The target was an M24 family metallopeptidase from Staphylococcus, and the sequence used here may represent just one domain of it. The site combined a largely hydrophobic helical face, the strands beside it, and a loop whose backbone was available for hydrogen bonding.

Target sequence: MIVKTDEELQALKEIGYICAKVRDTMKEATKPGVTTRELDHIAKDLFEEHGAISAPIHDENFPGQTCISVNEEVAHGIPGKRVIREGDLVNIDVSALKNGYYADTGISFVVGKSDQPLKQKVCDVANNINKVGCILCGGVGGGGRMGYI

The starting design was a 72-residue minibinder: SRRIIVTNKDGNVLFIPTEDKRGTIRLRESYDKDGNPLTDEERRAATLILQMVFIRPEQPPGMDLRVKYIDN

Modelled complex:
């Protein structure tokens, strides 16, 4: 979309602000012992307060207001009974619309611990990305390894 | 179900995350290109990289990864 009017710019800024507020509020609430469903309820309440709608629900009938992906989950994690623990790697992905204008924002963080060792390891992996890349084949009992990273 | 591959800008496949029936994407059992299991630290780093890829445009500088969906 190319922004052509001040009204369009303000609408994009408003939904962007709402998504960022939801993201930050959910992150601050992410502590050992809470469930991903409880975190998702924060998004529901803030969306209702600001007149926004979850884009995953609206467009895909996703079973949650937000995507919350924990540890082995990379994307599209469904909020539910999973209990957050210290050291968990959590991604919160917030996508919403208001008056037909969309915003999408997210954050990844480690619960209750410094994420600097993980960030350093990401830099090491990025510098040697082909070293940790997958072997193109996978399967049980087949002609080699498949689907590995 | 569809398959997901993640490539570099040259088309080399680097990661093959799995998607379950509900649409959650995971990085499970993982090996490097030599067939060695990833250490826990390597797997967590790969997971964070993939989380960044799905959020866009927040990829680390110089890491131009592409997500492709392949129909079966």
């Amino acid at each position: 979309m190319i922004v052509k009017t001040d009204e369009e710019l303000q609408a994009l800024k408003e939904i962007g602000y709402i998504c960022a507020k939801v993201r930050d509020t959910m992150k601050e609430a992410t502590k050992p012992g809470v469930t991903t469903r409880e975190l998702d309820h924060i998004a529901k309440d803030l969306f209702e307060e600001h007149g926004a709608i979850s884009a995953p629900i609206h467009d895909e009938n996703f079973p949650g207001q937000t995507c919350i992906s924990v540890n082995e989950e990379v994307a599209h994690g469904i909020p539910g009974k999973r209990v957050i623990r210290e050291g968990d790697l959590v991604n919160i992905d917030v996508s919403a619309l208001k008056n037909g204008y969309y915003a999408d924002t997210g954050i990844s963080f480690v619960v209750g611990k410094s994420d600097q060792p993980l960030k350093q390891k990401v830099c090491d992996v990025a510098n040697n990305i082909n070293k940790v890349g997958c072997i193109l084949c996978g399967g049980v009992g087949g002609g080699g390894r498949m689907g590995y990273i | 179900s569809r398959r997901i591959i993640v490539t570099n800008k040259d088309g080399n496949v680097l990661f093959i995350p799995t998607e379950d029936k509900r649409g959650t994407i995971r990085l499970r059992e993982s090996y490097d290109k030599d067939g060695n299991p990833l250490t826990d630290e390597e797997r967590r780093a790969a997971t964070l990289i993939l989380q960044m890829v799905f959020i866009r445009p927040e990829q680390p500088p110089g890491m131009d990864l592409r997500v492709k969906y392949i129909d079966n």

All the structures and binding changes described here were computed from predicted interfaces, and none was measured. In the starting model, the binder's third strand ran along the target loop from Glu72 to His76. Its helix lay against the target's Val74, Leu89 and the helical face from Leu118 to Val125, while its second strand met the target's Ile129 and Leu136. Each variant was made from the working design, meaning the best one up to that point, and compared with it.

The first variant, L50N/F54N, was predicted to be severely damaging. Both positions lay on the binder helix, where Leu50 had rested on the target's Val74 and Phe54 had covered Val74 and Ala75. With two asparagines there, the binder could not be placed reliably, so no new contacts could be read. Small polar amides probably made a poor cover for this nonpolar patch, although the pair did not reveal how much each change cost.

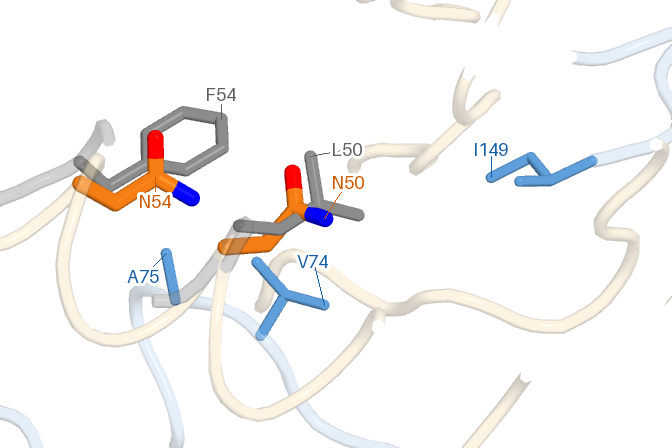
L50N/F54N is laid onto the earlier pose near the target's Val74 and Ala75, with old side chains in gray, new ones in orange and target residues in blue. Only one of the repeated predictions is pictured each time, with dashes for its possible hydrogen bonds; the description keeps to bonds found in a majority of the models.

F15Q/R22M ranked far lower than the starting design. The binder's Phe15, on the second strand, had leaned against the target's Ile129, and Arg22, in the following loop, against the target's Ile78. This variant also gave no trustworthy binding geometry. Exchanging an aromatic ring for an amide beside an isoleucine was a plausible cause, but the methionine could have contributed as well.

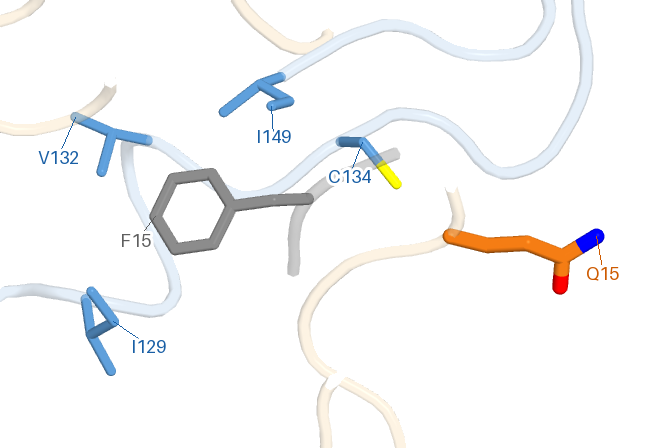
F15Q is overlaid on the earlier pose beside the target's Ile129, Val132 and Cys134.

On the binder helix, R44Y was predicted to be damaging. Arg44 had donated a hydrogen bond to the backbone of the target's Gly87, whereas the tyrosine only grazed Leu89. The binder's Ala45 and Ile49 also lost contact with the target's Val122, with Ala45 meeting Val125 instead. A long, flexible arginine seemed better able to reach that backbone carbonyl than a rigid ring.

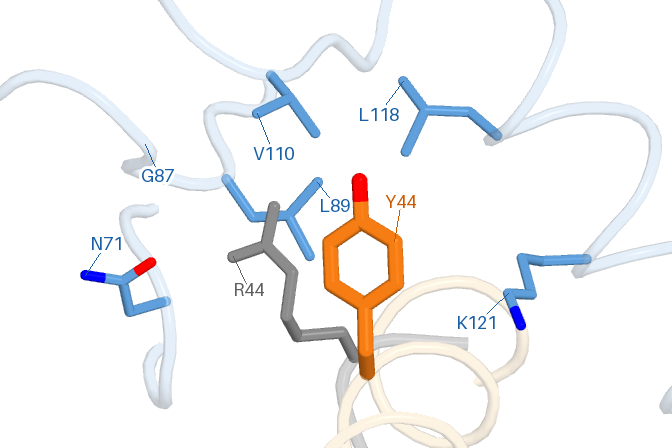
R44Y is shown with the target's Gly87, Leu89 and Leu118.

The single change Y31M, in the third strand, ranked much lower. Tyr31 had made only glancing contact with the target's Gly133 and Cys134, and methionine was similarly marginal against Cys134 and Ile135, so the direct contacts explained little. Elsewhere, the binder's Phe15 left the target's Ile129, Gln51 left Leu89, and Lys33 lost its backbone hydrogen bond with Gly133. The tyrosine may have helped hold the binder in a shape that supported those contacts.

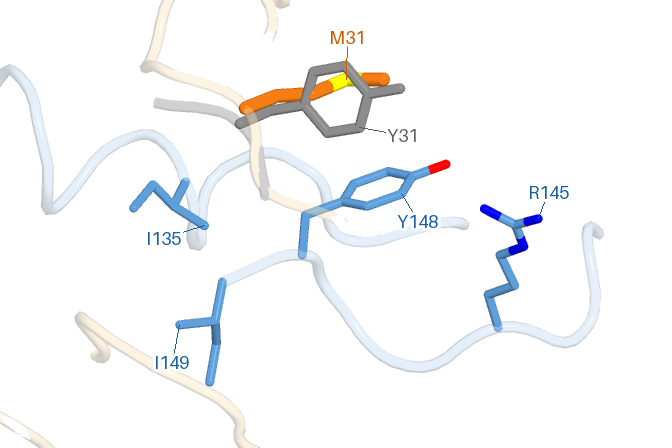
Y31M appears near the target's Ile135, Arg145 and Tyr148.

For I25R/D32G, the prediction was strongly damaging. Ile25, on the binder's third strand, had formed backbone hydrogen bonds with the target's Val74 and Ala75 and nestled against both residues. Arginine kept those bonds and the contact with Ala75 but no longer packed against Val74. In the binder loop, Asp32 had brushed the target's Gly133 and Ile135, while glycine made no lasting contact. The pose shifted, and the binder's Thr47 came against Val74. Either a charge beside the hydrophobic patch or a looser loop could have been responsible.

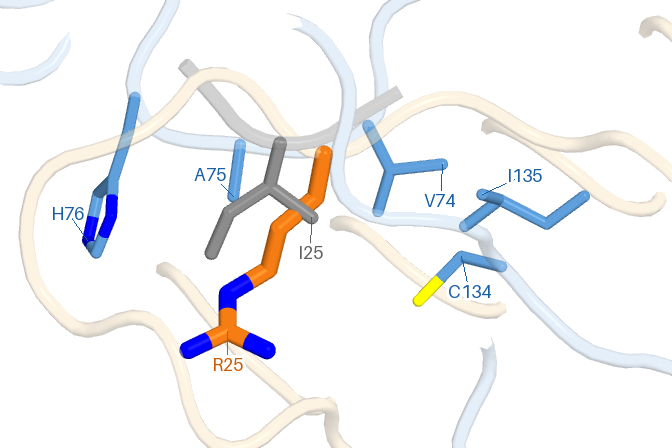
I25R is drawn alongside the target's Val74, Ala75 and His76.

D32S on its own ranked far lower. Serine traded the aspartate's faint contacts for an equally faint one with the target's Lys131, and the pose moved again. The binder's Phe15 came off the target's Ile129, and Lys33 lost its backbone bond with Gly133, while the binder's Arg26 exchanged packing against Glu72 for a salt bridge to it. Asp32 thus appeared to matter more than its contacts suggested, perhaps by shaping its loop. Its removal might also have been enough to account for the preceding result.

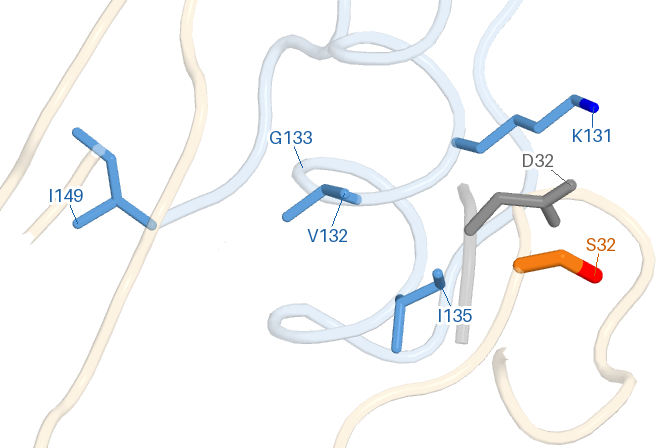
D32S is shown beside the target's Lys131, Gly133 and Ile135.

P17L/D40P was predicted to be advantageous and became the working design. Pro17, on the second strand, had had no stable partner, but leucine reached the target's Val74. Position 40, near the start of the binder helix, stayed clear of the target as either residue. As the pose adjusted, the binder's Asn8 gained a hydrogen bond to the backbone of the target's Ile129, Glu42 met Val125, and Ile55 met Ala75. In return, the binder's Lys33 gave up its bond with Gly133, and Gln51 its contacts with Glu73 and Leu89. Leucine offered extra hydrophobic cover, and proline is often comfortable in a helix's first turn, so the gain could have come from either or both.

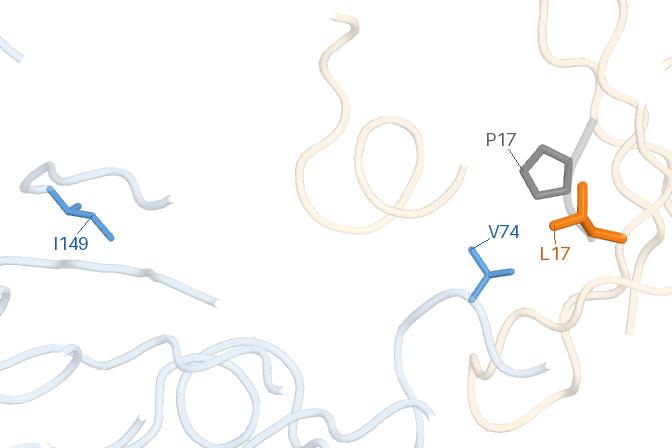
P17L is pictured with the target's Val74 and Ile149.

K68R was predicted to be tolerated, with essentially no change in rank, and was not kept. Neither lysine nor arginine engaged the target from this position on the fourth strand, as suited a neutral exchange of one positive side chain for another.

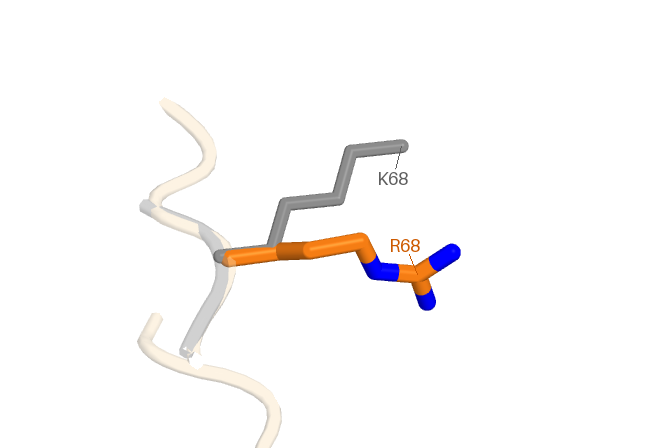
K68R is shown with no target residue close enough to be drawn.

With F54V, the design ranked far lower. The phenylalanine on the binder helix had lain against the target's Val74, and the shorter valine found no steady contact. The binder's Leu17 also lost Val74, and Arg56 lost a salt bridge with the target's Asp104 and a hydrogen bond to the Thr105 backbone, although Gln51 regained its bond to the target's Glu73. The large ring probably supported the hydrophobic cluster around Val74, and valine is also less at home in a helix. That reading agreed with the earlier double asparagine variant.

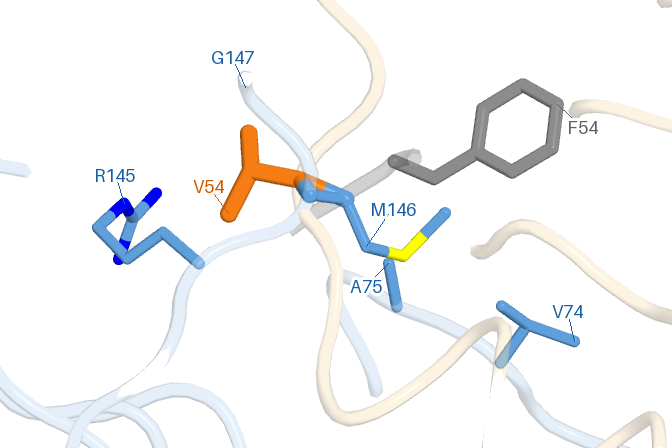
F54V is seen near the target's Val74, Ala75 and Met146.

T47I, also on the helix, ranked higher and was carried forward. Threonine had contacted the target's Leu89; isoleucine kept that contact and extended to Glu72, while the binder's Gln51 gained a hydrogen bond to the backbone of the target's Val74. Isoleucine has threonine's branched shape with an ethyl group in place of the hydroxyl, which likely made it a better neighbor for the leucine.

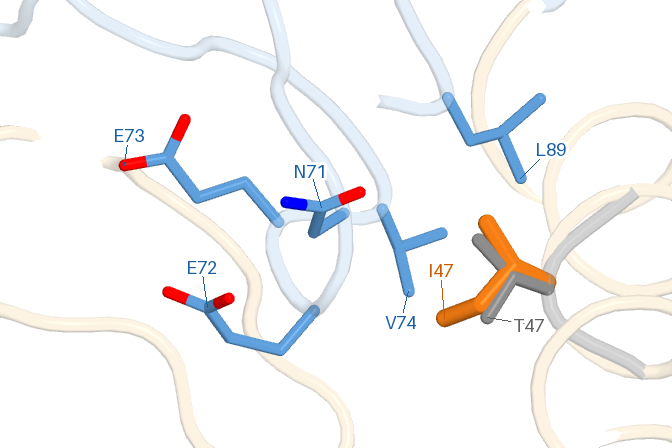
T47I is shown among the target's Glu72, Val74 and Leu89.

The prediction for P57G was advantageous, and this change joined the working design. Neither proline nor glycine, in the loop just after the binder helix, held a contact with the target. The adjacent Arg56 actually lost its salt bridges with the target's Asp93 and Asp104 and its bond to the Thr105 backbone, so the contacts did not explain the gain. Glycine may have let the end of the helix relax. The result also made the Arg56 losses a less likely explanation for F54V.

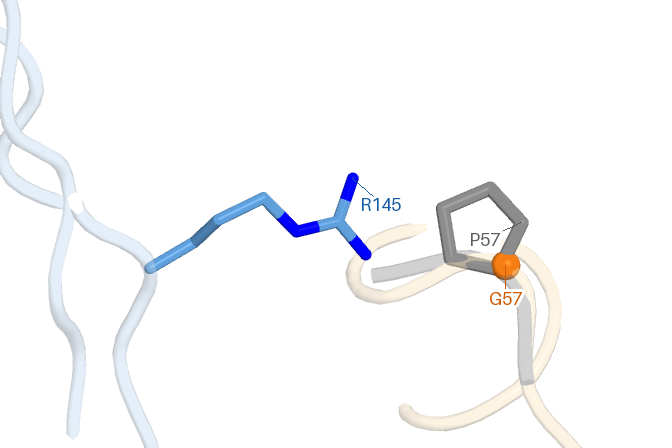
P57G appears with the target's Arg145.

E41K ranked about level with the working design and was set aside. Glu41, early in the binder helix, had rested against the target's Lys121, whereas lysine merely skimmed Leu118 and Lys121. Reversing a charge beside a target lysine might have been expected to hurt, but these flexible side chains could presumably turn away from each other into solvent.

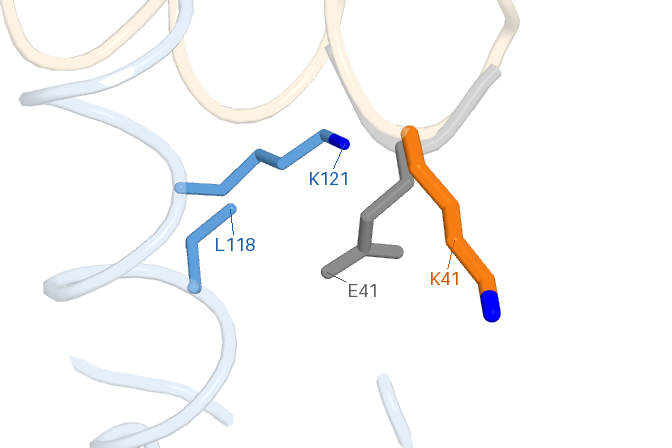
E41K is drawn next to the target's Leu118 and Lys121.

L48Y was predicted to be damaging. From the middle of the binder helix, Leu48 had fitted into a hydrophobic pocket formed by the target's Leu89, Leu118, Val122 and Val140. Tyrosine retained the others but lost Val140. Along the helix, Ile47 parted from the target's Glu72, Ile49 left Val125, and Gln51 lost its bond to the Val74 backbone, while Ile55 picked up Asn91. The longer ring with its polar tip probably kept the helix from seating as well.

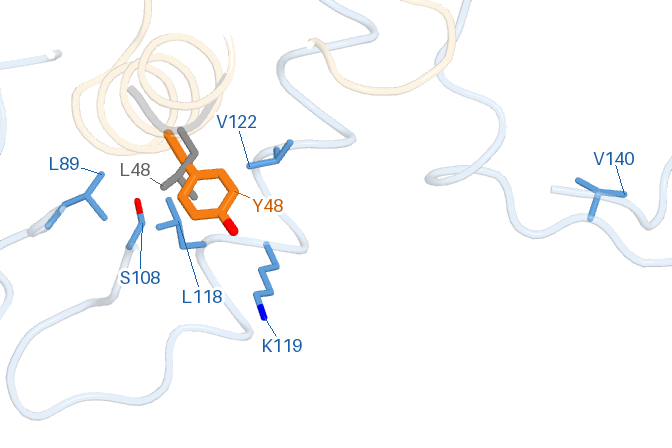
L48Y is surrounded by the target's Leu89, Leu118, Val122 and Val140.

A46G left the ranking about where it was, so alanine stayed. Both residues sat at the very edge of contact between the binder helix and the target's Val125. The binder's Ile47 lost its packing on the target's Glu72, and Phe54 its packing on Val74, without evident cost. This suggested that the value of those two side chains lay in more than either single contact.

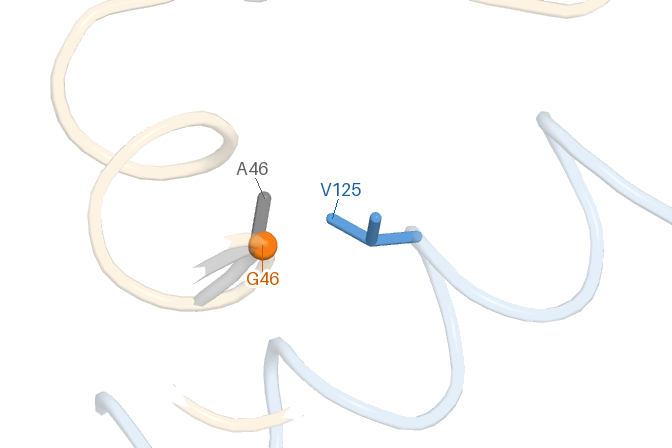
A46G is shown opposite the target's Val125.

The pair D32T/A45L ranked lower. By this stage the binder's Asp32 lay against the target's Asn128, which threonine scarcely reached. On the binder helix, Ala45 had sat against the target's Lys121, Val122 and Val125, and leucine lost Val122 despite its greater size. Hydrogen bonds from the binder backbone at Lys33 and Gly62 to the target's Asn128 and Asn130 disappeared, and new contacts, including a salt bridge from Glu41 to the target's Lys121, did not compensate. Leucine may have crowded the two helices, but position 32 had already looked sensitive, so the cause remained unresolved.

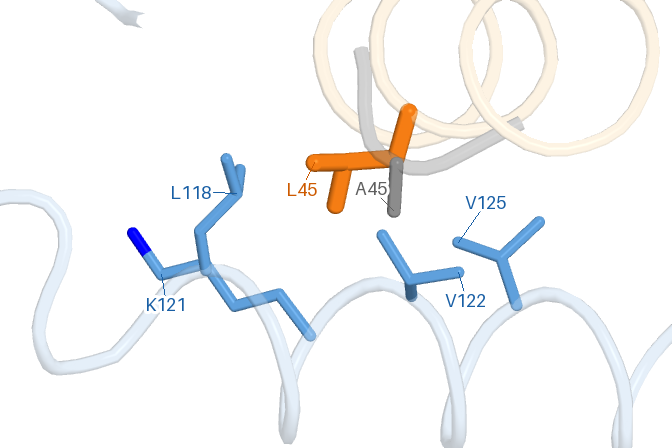
A45L is pictured against the target's Lys121, Val122 and Val125.

D10N was predicted to be tolerated but brought no gain and was not adopted. Asp10, in a binder loop, had formed a salt bridge with the target's Lys131, and the neutral asparagine had no persistent contact. The bridge evidently contributed little, as is common for ion pairs that compete with water.

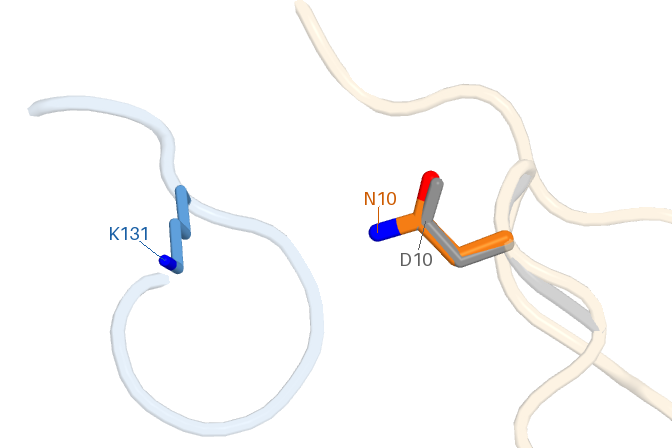
D10N is shown with the target's Lys131.

K33R made no appreciable difference to the rank, and lysine was retained. Lys33 had formed a backbone hydrogen bond with the target's Asn128 and lain along Ile129. Arginine preserved both and added packing against Asn128 and Lys131. Either long, positive side chain seemed to serve this binder loop, and the extra contact brought no predicted benefit.

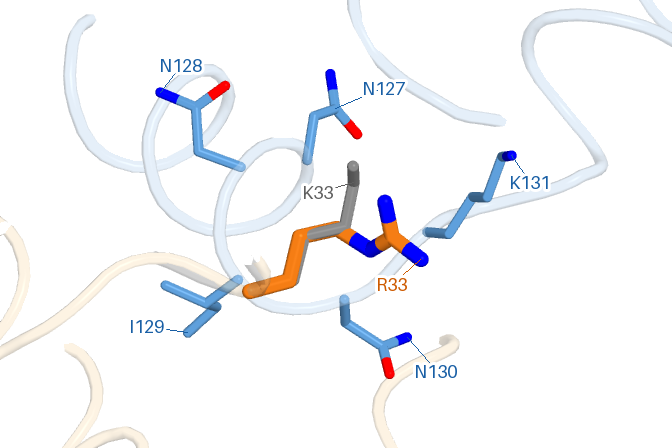
K33R appears beside the target's Asn128, Ile129 and Lys131.

L48Q was predicted to be severely damaging. Glutamine still reached the target's Leu89, Leu118 and Val122 but, like tyrosine, missed Val140. The binder also lost the Lys33 backbone bond with the target's Asn128, along with the contacts of Ile47 with Glu72 and Ile49 with Val125. Glutamine is close to leucine in size, so the likely cost was burying an amide among hydrocarbon side chains. Taken with L48Y, this pointed to a pocket selective for both shape and nonpolar character.

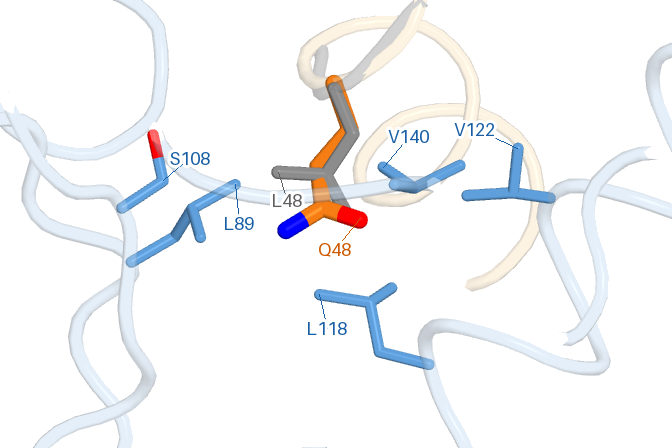
L48Q is drawn among the target's Leu89, Leu118, Val122 and Val140.

The best design overall carried P17L/D40P/T47I/P57G. It ranked far higher than the start, and its interface was predicted with confidence.

Final sequence: SRRIIVTNKDGNVLFILTEDKRGTIRLRESYDKDGNPLTPEERRAAILILQMVFIRGEQPPGMDLRVKYIDN

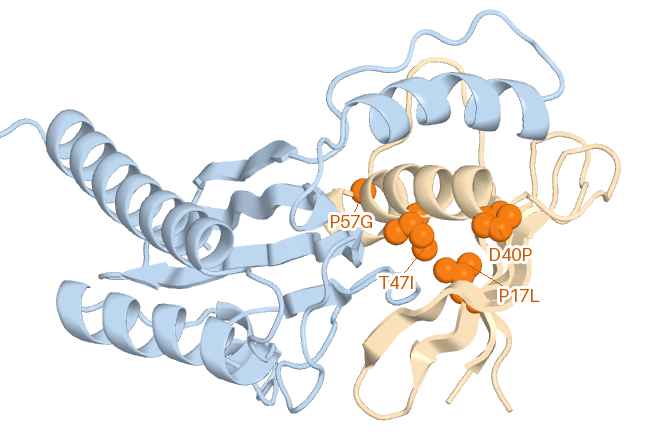
The whole final complex is shown with the target in pale blue, the binder in pale orange and the side chains that differ from the start as orange spheres.

For this target, the predictions favored a binder that paired a strand with the Glu72 to His76 loop, through the backbone of binder residues 25 and 27, and covered two hydrophobic areas. One was the target pocket of Leu89, Leu118, Val122 and Val140, where binder position 48 did best as leucine and position 47 did better as isoleucine than threonine. The other centered on the target's Val74, where position 54 favored a large aromatic side chain, accompanied by leucines at 17 and 50 whose separate contributions were not tested. Around these, the preferred binder kept arginine at 44 to reach the target backbone, tyrosine at 31 and aspartate at 32, and had glycine at 57. Phe15, Ile25, Pro40 and a small Ala45 were supported only by paired changes.

The predictions argued against putting polar groups into either hydrophobic area, enlarging position 48 to tyrosine, shrinking position 54, or treating positions 31 and 32 as free because their contacts looked sparse. Changes to the charged residues at binder positions 10, 33, 41 and 68 were tolerated but offered no gain in predicted binding.